Biochemist: What is the target, and where does the binder sit?

Structural biologist: It is a DUF1905 domain-containing protein from Bacteroidota, possibly just one domain. A helical minibinder lies across a site of helices, strands and loops. All structures and binding effects here are computed, not measured.

Biochemist: The target sequence is MENKLYTVEKEEGSRFFIVLDNALGESLTANGNKRIVCTLNDTDSFHAALTNKKGVGYCVYIRGALGKELKLQEGAEIRARVVIDDSPNQFEMPEELEEVLRSDAEADEIFRSLTPGNQRGLIYLVTQVKSSDKRIERALHVATCIKMGIKAPQLVMKSNR

The starting binder is ELTEFEKLVEENPDELIDYFEFLLENNPESAKEIAKFFIEMGAKNSPDLHKEFEEIWKDFKSQ

Modelled complex:
């Protein structure tokens, strides 16, 4: 996949984005897939859904946190590589959450009954941090919350339990 | 003691931005409820976060 130069674009009330060549966008979505990995300047990678924006074409929105870190401005040039996201879908359990659920049969049963979307959100709450100690804390928090009936990821994040 | 959300507002708000984006992309059937939560919490805690969450939601809806 070619590492290409793009002009960073911005619309009012929207994040920064880049517009792919139509041929690349068609190739990335040929099998109904919309998931991609974008690597900016050979250093900053992120996962996203490719957007086919009416009147514009295939767009990759740059994560807001990353745009701020890079101090992006409209019209700036940036190198990007955009490829199909072939990674295992966010179903892989981190070791910390797997161990907590293995040790807590009630939480495990409830977790298995959750919608795929809620499962993915709770898994990411654990994997988003790099420290094993913090991952363990979040995994224990997840188990406690779902046993209490608090199952939506955003509500788990707000809960003190 | 502060919730994890409140801690992140002060310590690492970009983690909240990233998590909101993740949840929208990976739980689209609940997107409206997720967006309502984050936008309301942003409005209560940080004008900068509120703006970021609104931009993310606008972009997501354009998909």
């Amino acid at each position: 996949m070619e590492n290409k130069l793009y002009t960073v674009e911005k619309e009012e009330g929207s994040r920064f984005f880049i517009v792919l060549d139509n041929a690349l966008g068609e190739s990335l979505t040929a099998n109904g897939n919309k998931r991609i990995v974008c690597t900016l300047n050979d250093t900053d990678s992120f996962h996203a859904a490719l957007t086919n924006k009416k009147g514009v074409g295939y767009c990759v929105y740059i994560r807001g946190a990353l745009g701020k870190e890079l101090k992006l401005q409209e019209g700036a040039e940036i190198r990007a590589r955009v490829v199909i996201d072939d990674s295992p879908n966010q179903f892989e359990m981190p070791e910390e959450l797997e161990e907590v659920l293995r040790s807590d049969a009630e939480a495990d049963e409830i977790f298995r009954s959750l919608t795929p979307g809620n499962q993915r959100g709770l898994i990411y709450l654990v994997t988003q941090v790099k420290s094993s100690d913090k991952r363990i804390e979040r995994a224990l928090h997840v188990a406690t919350c779902i046993k209490m009936g608090i199952k939506a990821p955003q509500l788990v994040m707000k809960s003190n339990r | 003691e502060l919730t994890e959300f409140e801690k992140l507002v002060e310590e690492n708000p970009d983690e909240l931005i990233d998590y909101f984006e993740f949840l929208l992309e990976n739980n689209p059937e609940s997107a409206k409820e997720i967006a309502k939560f984050f936008i309301e919490m942003g409005a209560k805690n940080s004008p900068d976060l509120h703006k970021e969450f609104e931009e993310i939601w606008k972009d997501f809806k354009s998909q």

Each candidate alters the best design so far and is compared with it. What does Y to F at position 19 do?

Structural biologist: Predicted binding is weaker. In the binder's second helix, Y19 lies against the target's Y124, L125 and M157 and hydrogen-bonds to its G121 backbone. Phenylalanine keeps the hydrophobic contacts but lacks the hydroxyl for that bond, which may contribute.

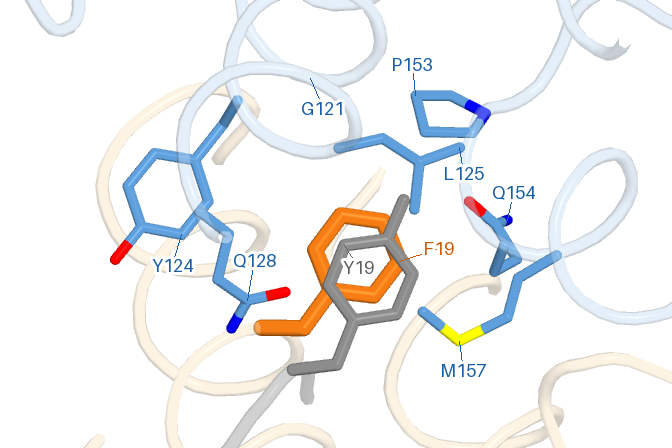
Y to F at position 19 near G121, Y124 and M157, with the old side chain gray, the new one orange and target residues blue. Throughout, dashed lines are the polar contacts of just the one model drawn; the description keeps to bonds found in a majority of the models.

Biochemist: And D to E at position 18?

Structural biologist: This is expected to be a weaker binder. Glutamate keeps the salt bridge to the target's R63 but loses aspartate's hydrogen bonds to its Y124 and Q128. The longer side chain probably misplaces the carboxylate.

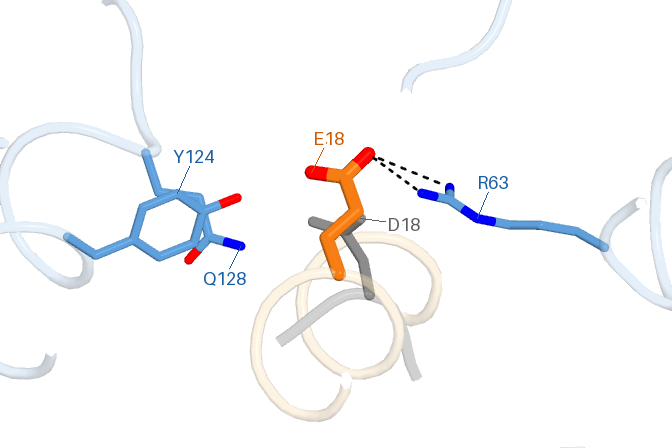
D to E at position 18, with target R63, Y124 and Q128.

Biochemist: What about F to D at position 22 with N to T at position 27?

Structural biologist: Predicted binding is much weaker. Position 22 trades aromatic packing against the target's Q90, R120 and Y124 for a salt bridge to its R35. In the following loop, threonine loses asparagine's hydrogen bond to target N118. Either swap could be responsible.

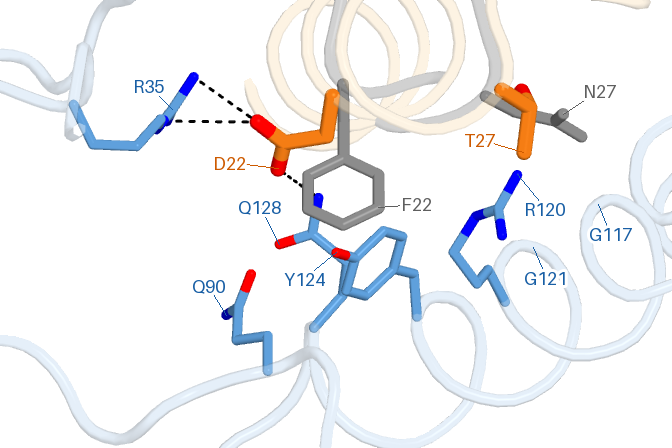
F to D at position 22 and N to T at position 27, with target R35, G117, R120 and Y124.

Biochemist: Q to S at position 63?

Structural biologist: Predicted binding is essentially unchanged. The binder's last residue still touches the target's T51 but loses its hydrogen bond there, so that bond seems dispensable.

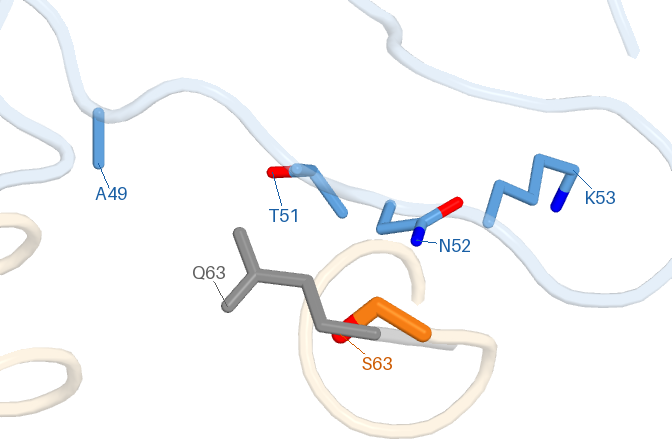
Q to S at position 63, beside target T51.

Biochemist: E to R at position 15, plus Q to W at position 63?

Structural biologist: That is expected to be a much weaker binder. The second helix's E15 forms a salt bridge with the target's R138, which an equally positive arginine cannot keep. Tryptophan rests against target K34 and T51 without glutamine's hydrogen bond. Charge reversal is a plausible cause, though it isn't isolated.

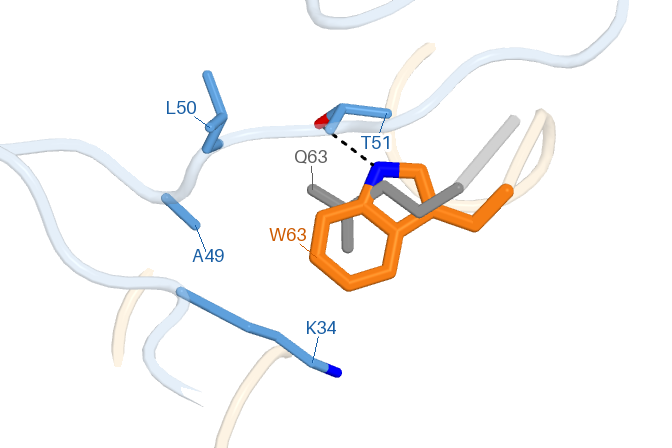
Q to W at position 63, near target K34 and T51.

Biochemist: How do T to I at position 3 and N to V at position 26 fare?

Structural biologist: They make predicted binding much weaker. Near the binder's N-terminus, position 3 moves from the target's K158 to its L125, R138 and M157, and binder E4 loses its salt bridge to that arginine. Valine keeps asparagine's contacts with target R120. The lost bridge may matter, but either swap could be costly.

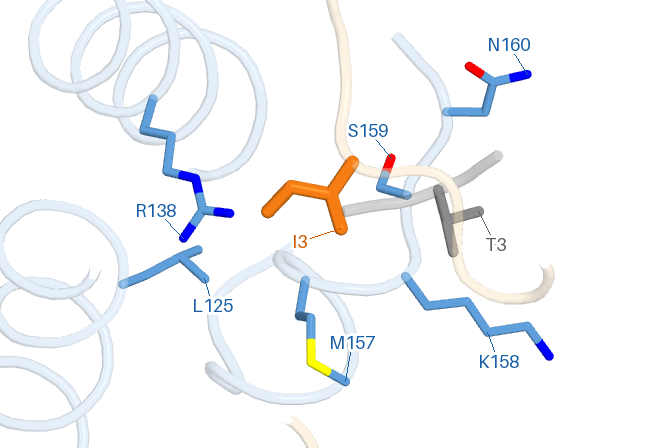
T to I at position 3, with target L125, R138, M157 and K158.

Biochemist: F to M at position 22 with D to W at position 59?

Structural biologist: Predicted binding is far weaker, and the binder cannot be placed reliably. The swaps remove the ring against the target's R120 and Y124, and a fourth-helix carboxylate that bonds to its S14 and R15. New contacts cannot be read.

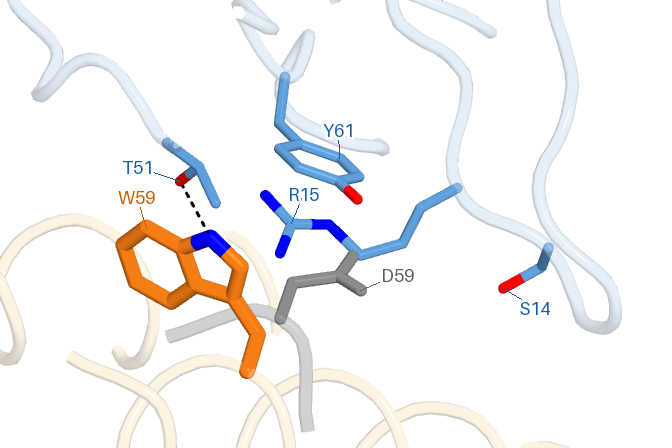
D to W at position 59, with target S14, R15 and Y61.

Biochemist: S to N at position 30 and N to Y at position 45?

Structural biologist: This is expected to be a stronger binder, and becomes the best design so far. Neither original residue consistently contacts the target. Now the loop asparagine grazes target T115 and N118, while the third-helix tyrosine brushes K158, which the binder's M41 also reaches. Such light contacts don't clearly explain the gain or single out either swap.

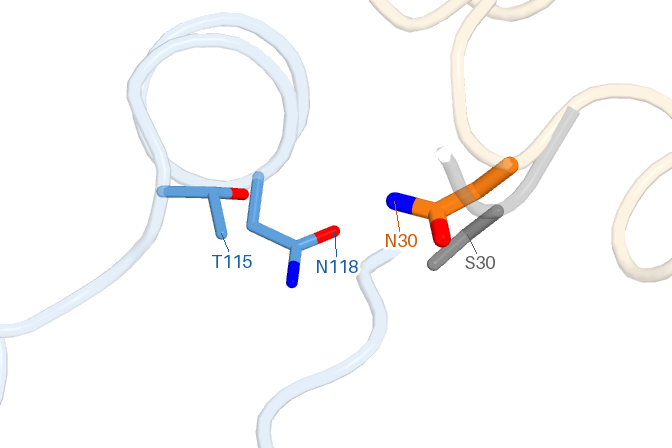
S to N at position 30, near target T115 and N118.

Biochemist: With those carried forward, what about E to K at position 4 and L to R at position 23?

Structural biologist: Predicted binding becomes much weaker, and the binder shifts. Lysine in the first helix loses the salt bridge to the target's R138. Arginine replaces a leucine nestled against target G121 and P153, adding hydrogen bonds to G117, N118 and Q154. These apparently cannot offset the disruption.

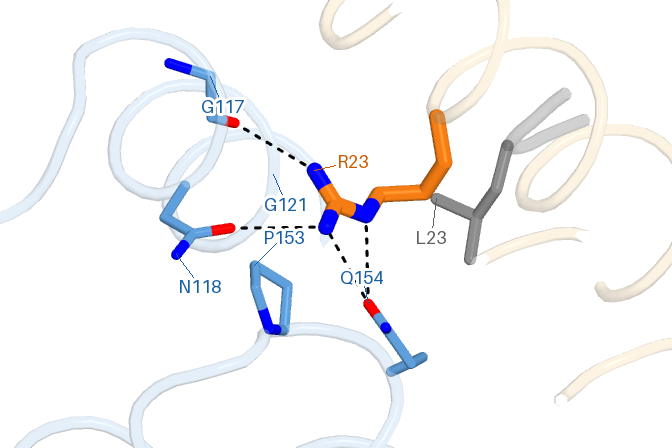
L to R at position 23, with target G117, N118, P153 and Q154.

Biochemist: E to D at position 1 with Y to L at position 19?

Structural biologist: Predicted binding stays about level, so neither is kept. The terminal residue, previously just skimming target N160, gains a backbone hydrogen bond to it. Leucine retains the target's L125 but loses G121, Y124 and M157. Tyrosine's hydrogen bond is therefore not always essential, though the terminal swap might compensate.

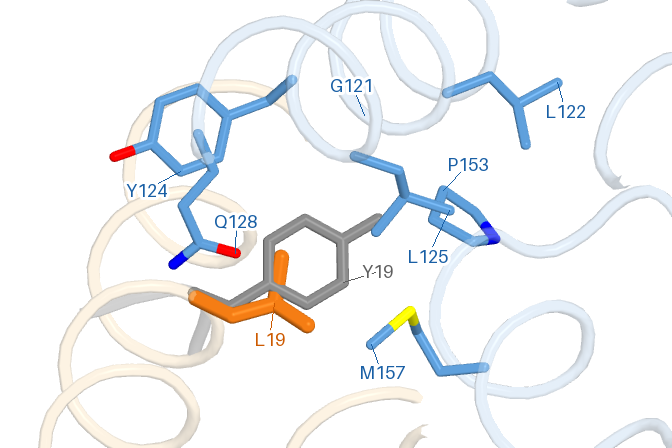
Y to L at position 19, with target G121, Y124, L125 and M157.

Biochemist: E to M at position 1 and F to L at position 37?

Structural biologist: The candidate is expected to be a weaker binder. Methionine, like glutamate, only skims the target's N160. In the third helix, F37 covers target Q154, L155 and K158, whereas leucine reaches only Q154. Reduced packing is the likelier cause.

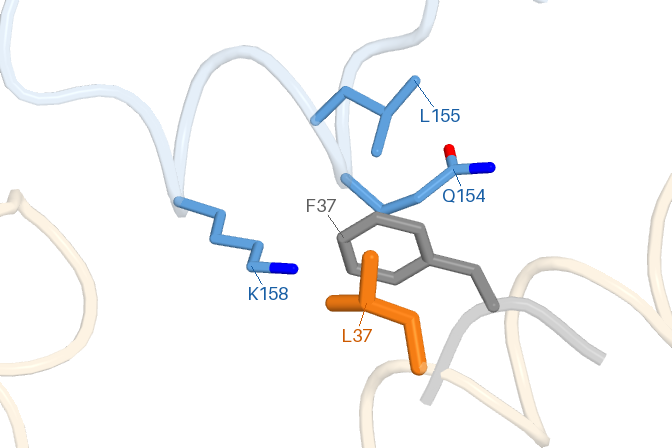
F to L at position 37, with target Q154, L155 and K158.

Biochemist: T to S at position 3?

Structural biologist: Predicted binding holds steady. Serine keeps the contact with the target's K158, suggesting threonine's methyl adds little.

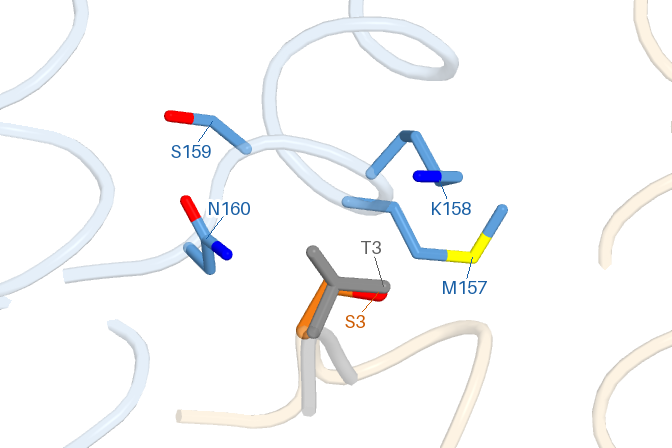
T to S at position 3, beside target M157 and K158.

Biochemist: Y to K at position 19?

Structural biologist: Predicted binding is far weaker, with no dependable placement of the binder. Tyrosine occupies a largely hydrophobic patch at the target's Y124, L125 and M157. A charge there is probably harder to accommodate than phenylalanine or leucine.

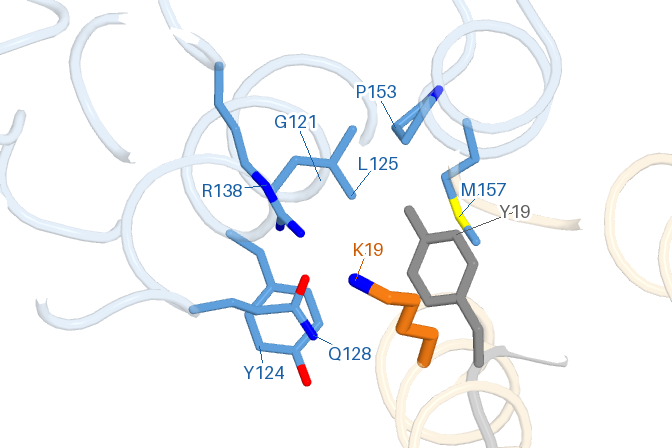
Y to K at position 19, with target Y124, L125 and M157.

Biochemist: D to F at position 18 with S to H at position 62?

Structural biologist: This is expected to be a much weaker binder, in a shifted orientation. Phenylalanine meets the target's R35, H47, A48 and Y124 but cannot make aspartate's bonds to R63, Y124 and Q128. Position 62 only grazes target K53 either way, so position 18 is the likelier cause.

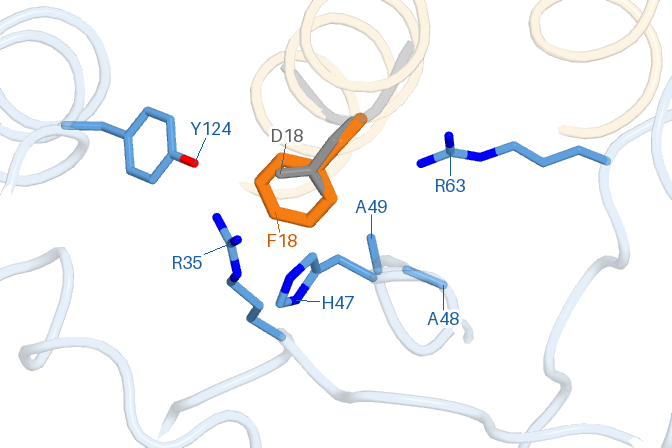
D to F at position 18, the old binder overlaid on the new pose, with target R35, H47, R63 and Y124.

Biochemist: F to A at position 60?

Structural biologist: There is no real change in predicted binding. This fourth-helix ring only brushes the target's R15, and alanine makes no lasting contact, so little seems to depend on it.

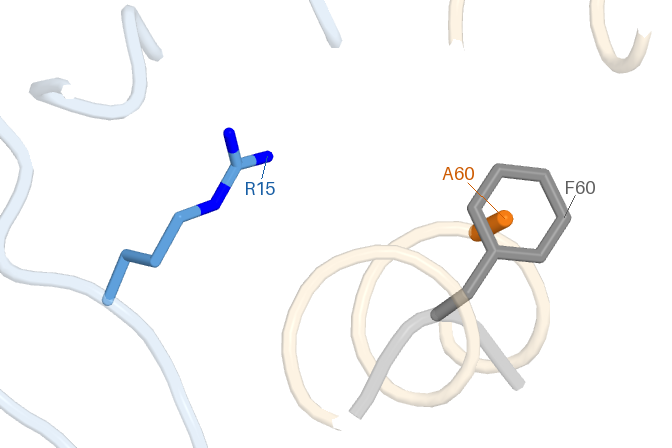
F to A at position 60, near target R15.

Biochemist: E to K at position 21?

Structural biologist: Predicted binding is stronger, and the swap is kept. The second-helix glutamate touches the target's R15 and R63 and bonds to its G64 backbone. Lysine instead forms a salt bridge with target E11 and a hydrogen bond to the E12 backbone, probably suiting that acidic loop. Binder E6 gains a bridge to target K158, while binder D18 loses its bridge to R63.

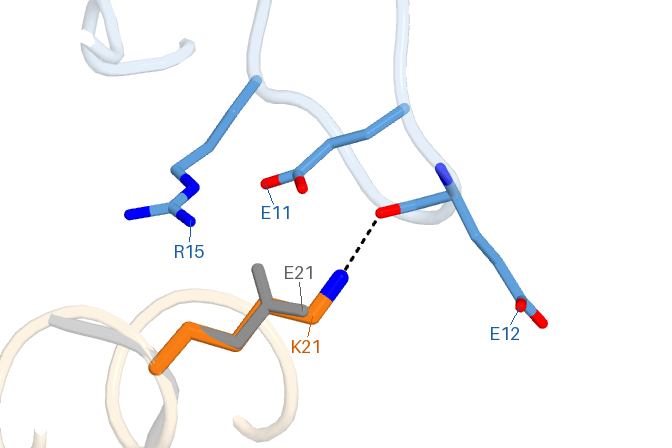
E to K at position 21, the old binder overlaid on the new pose, with target E11, E12 and R15.

Biochemist: Which design is best overall?

Structural biologist: The one with E to K at position 21, S to N at position 30 and N to Y at position 45. Its interface is confidently modelled, and it is expected to be a much stronger binder than the start.

Its sequence is ELTEFEKLVEENPDELIDYFKFLLENNPENAKEIAKFFIEMGAKYSPDLHKEFEEIWKDFKSQ

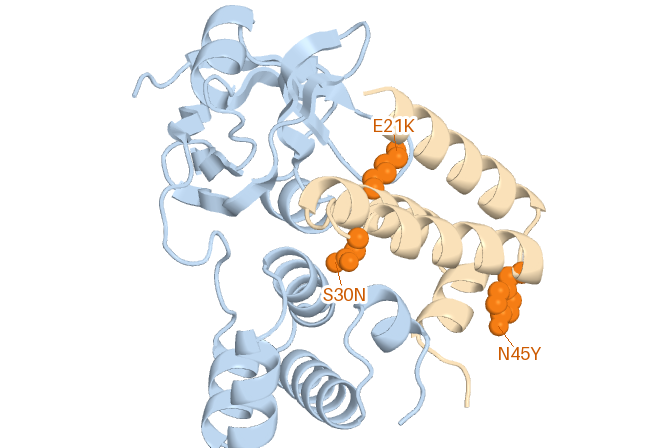
The final complex, target pale blue and binder pale orange, with changed side chains as orange spheres.

Biochemist: So what does this target want?

Structural biologist: The predictions favor a second helix with hydrophobic Y19, F22 and L23 against the target's surface around Y124, L125 and P153, supported by binder F37 near target L155. They favor aspartate at 18, although its partners vary, and lysine at 21 facing the target's acidic loop. Glutamates at 4 and 15 and aspartate at 59 seem worth keeping, as does the N30 and Y45 pair, though these are only changed in paired swaps.

Positions 3, 60 and 63 tolerate smaller side chains. The predictions argue against charge at 19 and a larger residue at 18 and, less certainly, against charge at 22 or 23, positive residues at 4 or 15, and shrinking position 37.